Biochemist: The target is a carboxypeptidase regulatory-like domain-containing protein from Adhaeretor mobilis, possibly just one domain of it: MGCGQFAALALLLAVFGGCAEEVRNPNGRVLVTGEVQYNGKPLTGGSASFAVADNRRRKSRGLIKPDGTFIITNVPMGAVVISIETDSMYYGARDMYVEIPKKYTSYDTSGFTGEVKEEDNHFVLKLVDE

The starting binder is a nanobody: QVQLQESGGGLVQAGGSLRLSCAASGSTFSLFLMGWYRQAPGKEREFVAGITSTGSTYYADSVKGRFTISRDNDTVYLQMNSLKPEDTAVYYCAAIEVSYSGSNDAKTYWGQGTQVTVSS

A model of the two together, with the target as the first chain:
């Protein structure tokens, strides 16, 4: 937990002195960064989808770059579930398609969960063969 | 532990160009992303562009095709072409450090900001 000072900016509040953190906007959408690996190597395409665990209509999706990274600028805050799909590669770039285990394609079976906060959101998602 | 120094802001007519620079110093080897946010008066700070340590680039939809982010060592550049009055804002350099030991914690560092003003 950082004890930084951004007192004038309502979008970002930091913990001060006593290390108390203020929740500013529970409906806000924030930046999330991440890395996706498959069998220890970067997943080279597809997308990552983040949904609020108790309200799956609140969601955001971002494309996975060839180095396995993604950035999503509008992820809802709170407890999230995450899914990964690569079917978009099959239809868009078939020669580059990477098939992944089906369990990762559903929020309910992927096993990927976490908490999205106002700042400092990074997720490392490691997929392995069944 | 990371310091960010922006430069290159200023006043420019619509349609013109500016190039922003941000030099990172300190413990820079763990930086996952360097990039730019901007904040116009009365608005929330928004992501503009970023570049990862492996060279992947990301852009907000509002700047795609007009802005280009690049990196040379620990300095990142934002080339801003075809500037519009709506691009007027304070531009902040940001860096995201990721610690991979344990829980993969992230920490965001911010520059002081540089004003970009685009006149009609």
């Amino acid at each position: 937990m950082g004890c930084g000072q951004f007192a004038a900016l309502a979008l970002l509040l930091a913990v001060f002195g006593g290390c108390a953190e203020e929740v500013r906007n529970p409906n806000g959408r924030v930046l999330v960064t991440g890395e996706v690996q498959y069998n220890g190597k970067p997943l080279t395409g597809g997308s990552a989808s983040f949904a609020v665990a108790d309200n799956r209509r609140r969601k955001s999706r971002g494309l996975i770059k060839p180095d396995g990274t993604f950035i999503i600028t509008n992820v809802p805050m709170g407890a999230v579930v995450i899914s990964i799909e690569t079917d978009s590669m099959y239809y868009g770039a078939r020669d580059m398609y990477v098939e992944i285990p089906k369990k990762y394609t559903s929020y309910d079976t992927s096993g990927f969960t976490g908490e999205v906060k106002e700042e400092d959101n990074h997720f490392v998602l490691k997929l392995v063969d069944e | 532990q990371v310091q960010l120094q922006e430069s290159g802001g200023g006043l420019v007519q619509a349609g013109g160009s500016l190039r922003l620079s941000c030099a990172a110093s300190g413990s820079t080897f763990s930086l996952f992303l360097m990039g730019w946010y901007r904040q116009a008066p009365g608005k929330e700070r928004e992501f503009v562009a970023g570049i990862t340590s492996t060279g992947s680039t990301y852009y907000a939809d509002s700047v795609k095709g007009r802005f280009t982010i690049s990196r040379d060592n620990d300095t990142v550049y934002l080339q801003m072409n075809s500037l519009k009055p709506e691009d007027t804002a304070v531009y902040y350099c940001a860096a995201i450090e990721v610690s991979y030991s344990g829980s993969n914690d992230a920490k965001t560092y911010w520059g002081q900001g540089t004003q970009v003003t685009v006149s009609s």

Where do they meet?

Structural biologist: On target strands carrying Thr33, Glu35, Thr69, Ile71 and His122, and on loops carrying Lys65, Asp67, Glu119 and Asp120. All three nanobody CDR loops take part, along with its framework residues Phe47 and Trp110. Numbering runs sequentially along each chain, not by an antibody scheme. All structures and binding effects here are computed predictions, not experimental findings.

Biochemist: Each round builds on the best design so far, the parent sequence. What does M34R do?

Structural biologist: It is predicted to be harmless, but brings no gain and is not kept. Neither methionine nor arginine at this CDR1 position makes steady contact with the target.

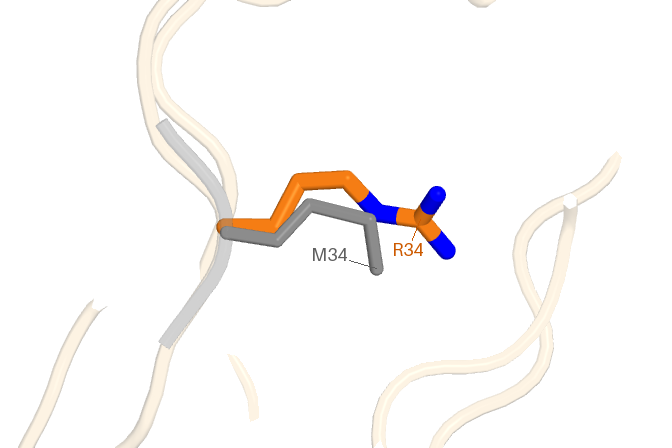
M34R is shown with the old side chain gray and the new one orange; target residues, blue in close-ups, are too distant to appear here. Each close-up shows one of several predicted models, with close polar atoms joined by dashes; the text goes by what most predictions agree on, which may be fewer bonds.

Biochemist: And T108N, in CDR3?

Structural biologist: That variant is predicted to bind more weakly, so Thr108 stays. Threonine hydrogen-bonds to the target's Asp120 through both backbone and side chain. Asparagine keeps the first bond, but its side chain finds Asp120's backbone instead of the carboxylate, possibly a poor trade. The binder's Arg45 also comes near the target's like-charged Arg24.

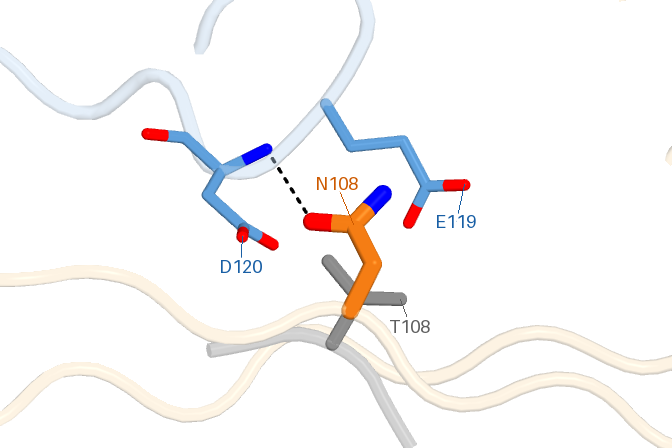
T108N is shown with target Glu119 and Asp120.

Biochemist: What about N104L together with A106R?

Structural biologist: This CDR3 pair is predicted to be very harmful and is dropped. Leu104 keeps asparagine's contact with target Val124 and adds His122. Where Ala106 simply rests against target Asp120, arginine also reaches Asn121 and His122 and hydrogen-bonds to Thr33 and the backbones of Leu31 and Asn121. Fitting in that long, charged side chain may cost more than the contacts repay, but either mutation could be responsible.

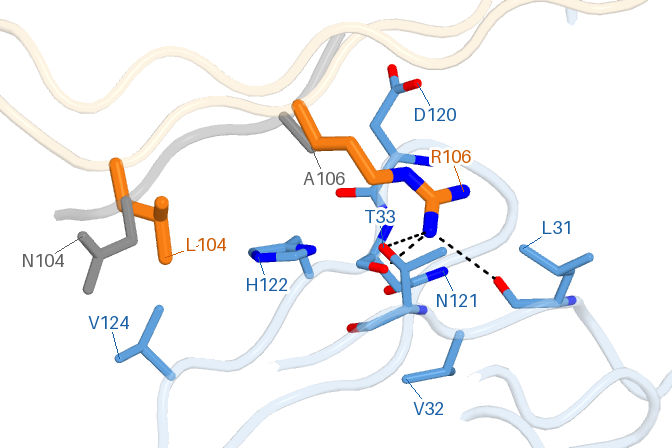
N104L and A106R are shown with target residues including Thr33, Asp120, His122 and Val124.

Biochemist: And A106P alone?

Structural biologist: Weaker binding is predicted, so alanine remains. Proline retains the contact with target Asp120 and adds His122, but its ring may crowd the site or constrain CDR3.

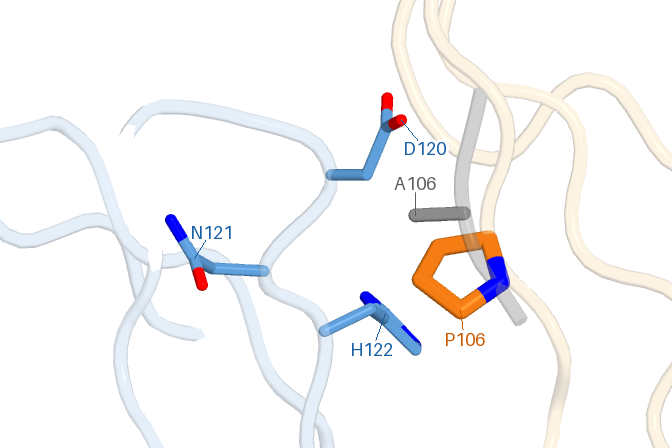
A106P is shown with target Asp120, Asn121 and His122.

Biochemist: How does V98I fare, also in CDR3?

Structural biologist: Predicted binding is about the same, and Val98 stays. Both side chains lie against target His122. Elsewhere, CDR1 gains packing while CDR2 loses hydrogen bonds, changes that may offset each other.

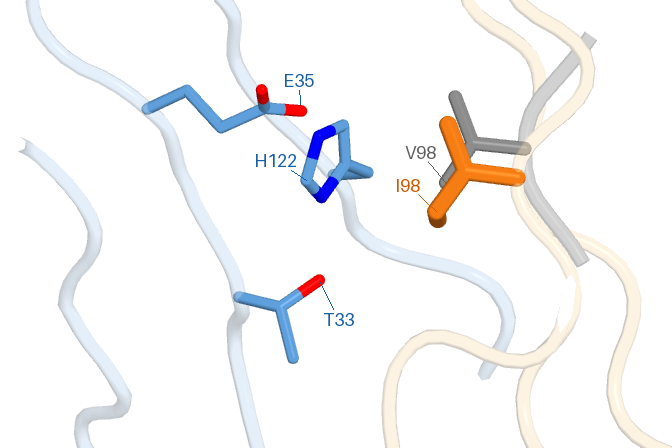
V98I is shown with target Thr33, Glu35 and His122.

Biochemist: What happens with S56D, in CDR2?

Structural biologist: It is predicted to be harmful and is not kept. Ser56 hydrogen-bonds to the target's Asp67. Aspartate replaces that bond with two neighboring negative charges, which probably repel.

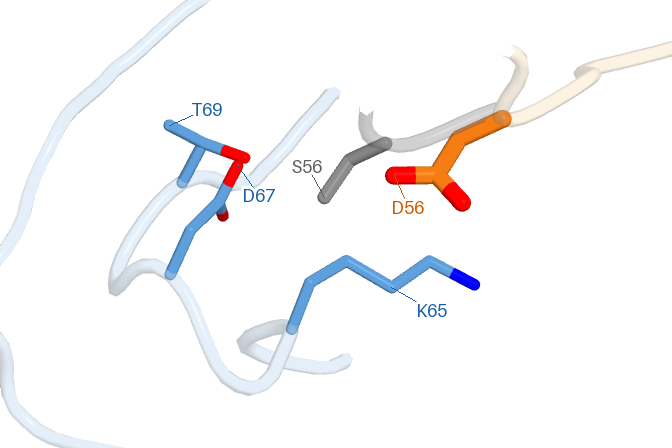
S56D is shown with target Lys65, Asp67 and Thr69.

Biochemist: And Y58F in CDR2 with I96L in CDR3?

Structural biologist: The design is predicted to bind more tightly, and both mutations enter the parent sequence. Phe58 gives up tyrosine's hydrogen bonds to target Thr69 but still lies against Lys65, Phe70 and Ile71, so the hydroxyl seems dispensable. Leu96 settles against target Thr33, which isoleucine only grazes. This round cannot divide the credit.

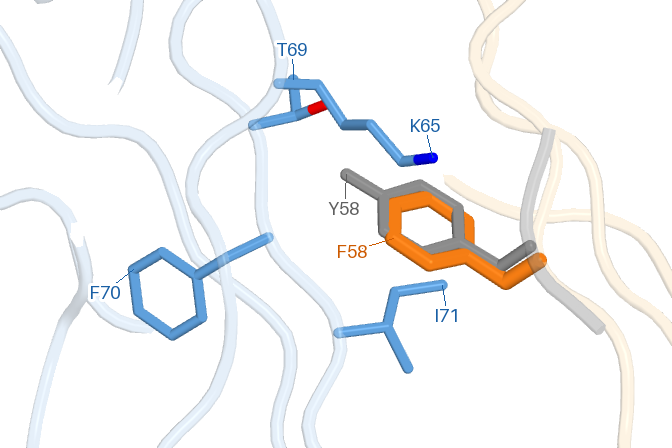
Y58F is shown with target Lys65, Thr69, Phe70 and Ile71.

Biochemist: What about F58Y combined with Y100H?

Structural biologist: Together they are predicted to be harmful, and neither is kept. Tyr58 returns without its earlier hydrogen bonds and loses contact with target Phe70. In CDR3, Tyr100 both touches and hydrogen-bonds to target Glu35, whereas the shorter histidine finds no steady partner. Either loss could matter.

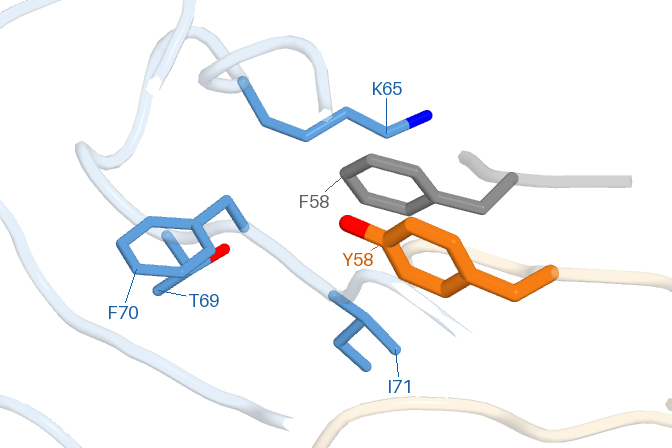
F58Y is shown with target Lys65, Thr69, Phe70 and Ile71.

Biochemist: What does E97P do in CDR3?

Structural biologist: Much weaker binding is predicted, so Glu97 stays. It has no steady target contact, and the variant cannot be placed on the target reliably, so contacts offer no explanation. Proline may disrupt the backbone shape that positions the loop.

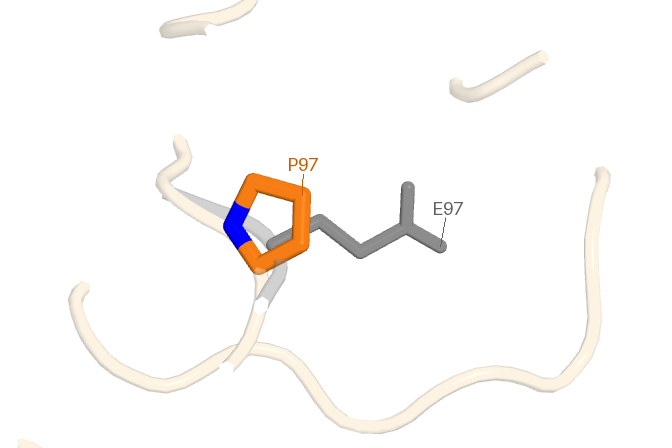
E97P is shown overlaid on the earlier design's pose, with no target residue near enough to draw.

Biochemist: And S103P, in the same loop?

Structural biologist: This one is predicted to be harmless, though it is not adopted. Neither residue holds on to the target, and contact with target Val124 passes from the binder's Asn104 to Tyr100. Tolerance of proline seems to depend on its place in the loop.

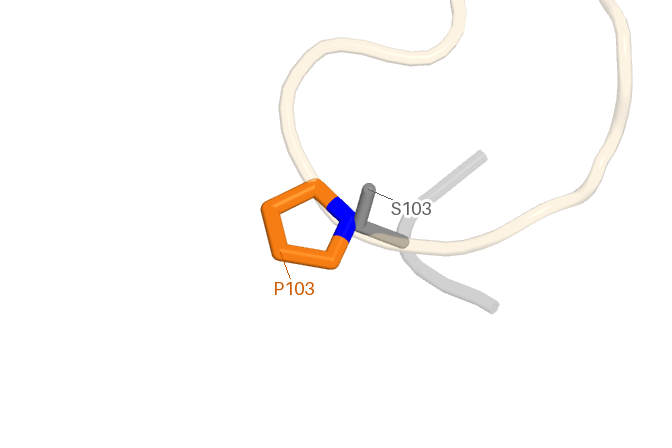
S103P is shown with no target residue near enough to draw.

Biochemist: How about A106Y?

Structural biologist: It is predicted to be very harmful and is discarded. Tyrosine touches target His122 as well as Asp120, but the binder's Asn104 leaves target Val124, and its Thr108 loses a bond to Asp120's backbone. Taken with proline and arginine, this suggests there is little room beyond a methyl group.

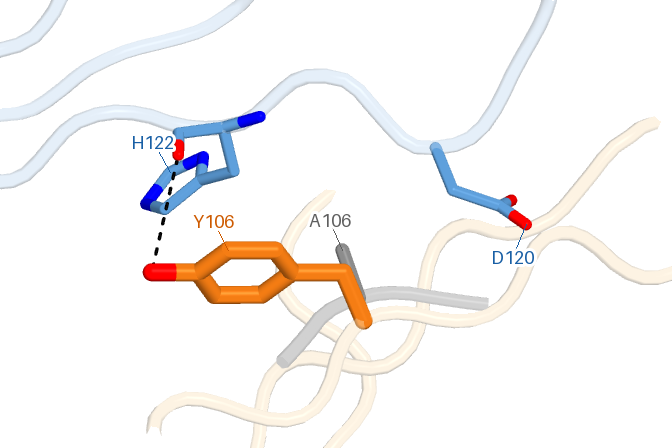
A106Y is shown with target Asp120 and His122.

Biochemist: What about F58Q?

Structural biologist: It is predicted to be helpful, and Gln58 joins the parent sequence. The ring's contacts with target Lys65 and Phe70 go, but glutamine still touches Ile71 and now hydrogen-bonds to its backbone. The binder's Leu33 and Thr52 also gain packing against target Leu31 and Ile71, respectively. A slimmer side chain that can pair with the strand backbone may suit this spot better than either aromatic ring.

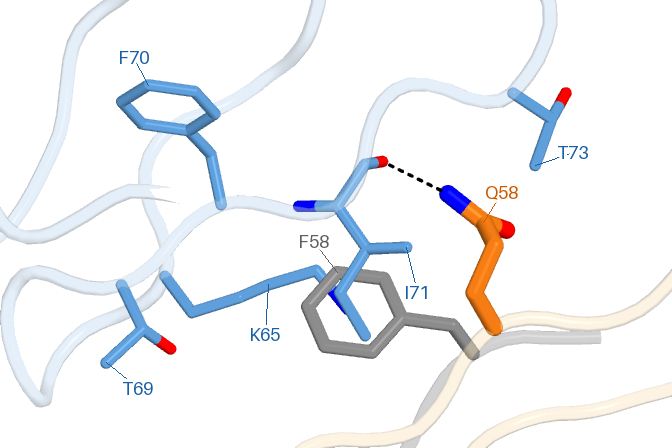
F58Q is shown with target residues including Lys65, Phe70 and Ile71.

Biochemist: And T52R with T57M, both in CDR2?

Structural biologist: That design is predicted to bind far more weakly, so both threonines stay. Arg52 keeps contact with target Ile71 and adds packing and a hydrogen bond at Thr69. However, Met57 loses threonine's backbone bond to target Lys65, and the binder's Gln58 loses its bond to Ile71. Those losses may outweigh the gain, though neither mutation can be blamed alone.

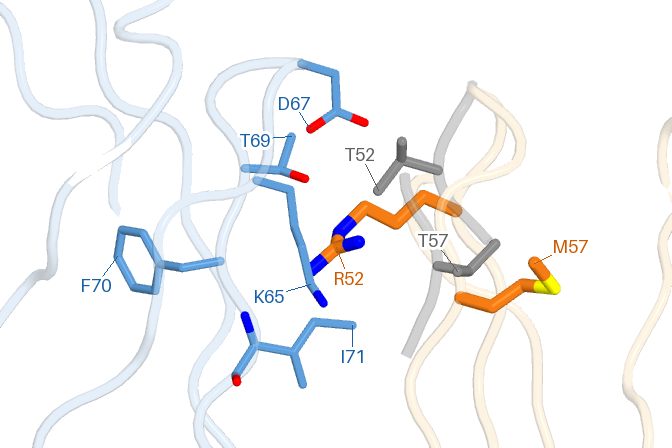
T52R and T57M are shown with target residues including Lys65, Thr69 and Ile71.

Biochemist: What does G50I do in CDR2?

Structural biologist: It is predicted to be very harmful and is dropped. Glycine only brushes target Ile71. Isoleucine presses against it, but the binder's Leu33 loses target Leu31 and Ile71, and its Phe47 loses Leu31 too. The added side chain probably props the hydrophobic surfaces apart.

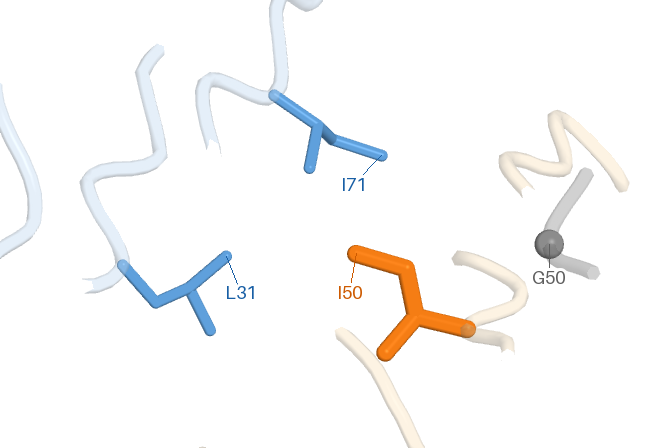
G50I is shown with target Leu31 and Ile71.

Biochemist: And G50W with S56Y?

Structural biologist: Far weaker binding is predicted, leaving the parent sequence unchanged. Trp50 reaches target Leu31, while Tyr56 trades serine's hydrogen bond for packing against target Lys65, Pro66 and Asp67. The nanobody shifts, its Leu33 and Phe47 lose Leu31, and its Thr57 loses the bond to Lys65. This fits crowding at position 50, although Tyr56 may contribute.

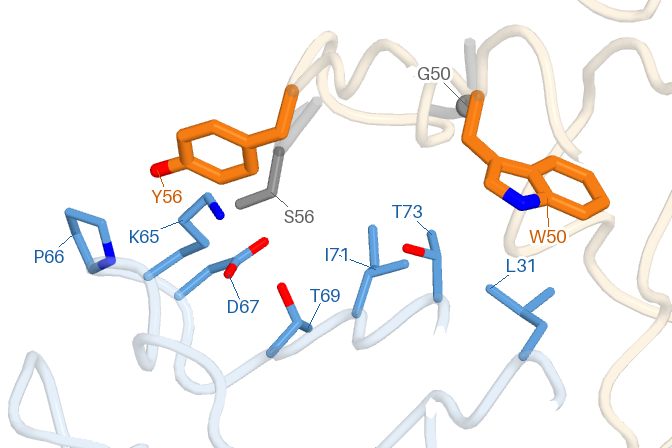
G50W and S56Y are shown with target residues including Leu31, Lys65, Pro66 and Asp67.

Biochemist: What happens with the reversal L96I?

Structural biologist: It is predicted to be harmless, and with nothing gained, Leu96 stays. Both isomers only skim the target around Thr33. That hints that Y58F drove the earlier paired gain, but position 58 has since changed, so the comparison is indirect.

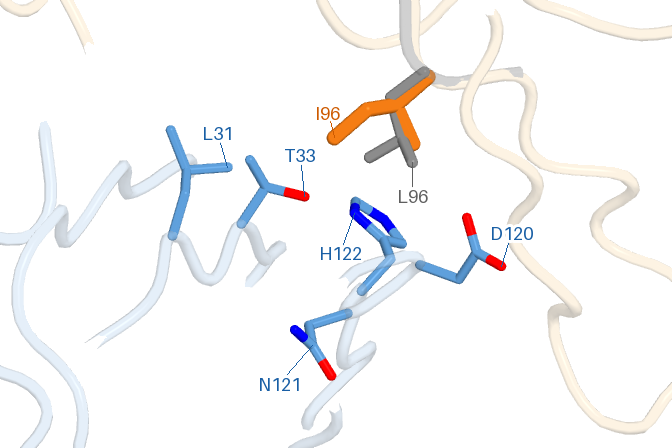
L96I is shown with target residues including Leu31, Thr33 and Asp120.

Biochemist: How does T52V fare?

Structural biologist: The variant is predicted to bind more tightly and becomes the parent sequence. Valine keeps threonine's branched shape but replaces its hydroxyl with a methyl. It touches target Thr69 as well as Ile71, and the binder's Leu33 gains contact with target Thr33. A compact nonpolar group probably suits the methyl-bearing side chains here.

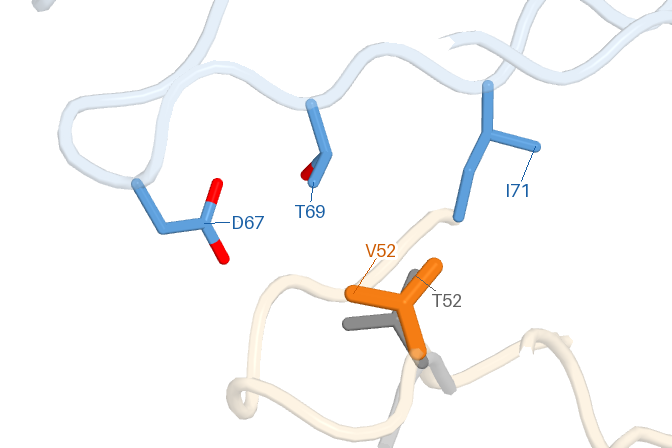
T52V is shown with target Asp67, Thr69 and Ile71.

Biochemist: And T108R?

Structural biologist: It is predicted to be harmful, so Thr108 stays. Arginine keeps the packing against target Glu119 and the bond from its own backbone to Asp120, but loses threonine's side-chain bonds to that aspartate. As with asparagine, a well-placed hydroxyl seems hard to replace, even by a positive charge beside acidic residues.

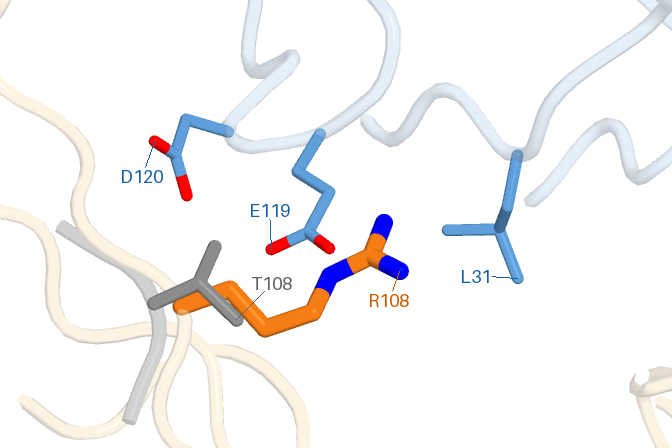
T108R is shown with target Leu31, Glu119 and Asp120.

Biochemist: Which design comes out best overall?

Structural biologist: The one carrying T52V, Y58Q and I96L relative to the start. It is predicted to bind far more tightly than the starting nanobody, with a confidently modelled interface: QVQLQESGGGLVQAGGSLRLSCAASGSTFSLFLMGWYRQAPGKEREFVAGIVSTGSTQYADSVKGRFTISRDNDTVYLQMNSLKPEDTAVYYCAALEVSYSGSNDAKTYWGQGTQVTVSS

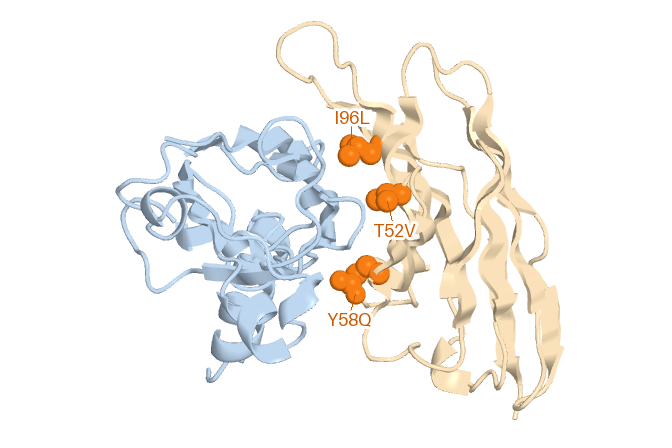
The whole final complex is shown with the target pale blue, the binder pale orange and the side chains that differ from the start as orange spheres.

Biochemist: So what does this target want from a binder?

Structural biologist: The predictions favor close packing over the target's Leu31, Thr33, Thr69 and Ile71, supplied by the binder's Phe32, Leu33, Phe47 and a small nonpolar Val52. Gly50 appears to leave room for that fit, and Gln58 bonds to the strand backbone.

Around this patch, they favor neutral hydrogen-bond donors facing the target's acids: binder Thr54 and Ser56 at Asp67, Tyr100 at Glu35, Thr108 at Asp120 and Trp110 at Glu119. Single mutations support this at positions 56 and 108, while the rest relies mainly on modelled contacts.

They disfavor bulk at binder positions 50 and 106, negative charge at 56 and proline at 97. An added contact tends to help predicted binding only when the surrounding packing and hydrogen bonds largely survive.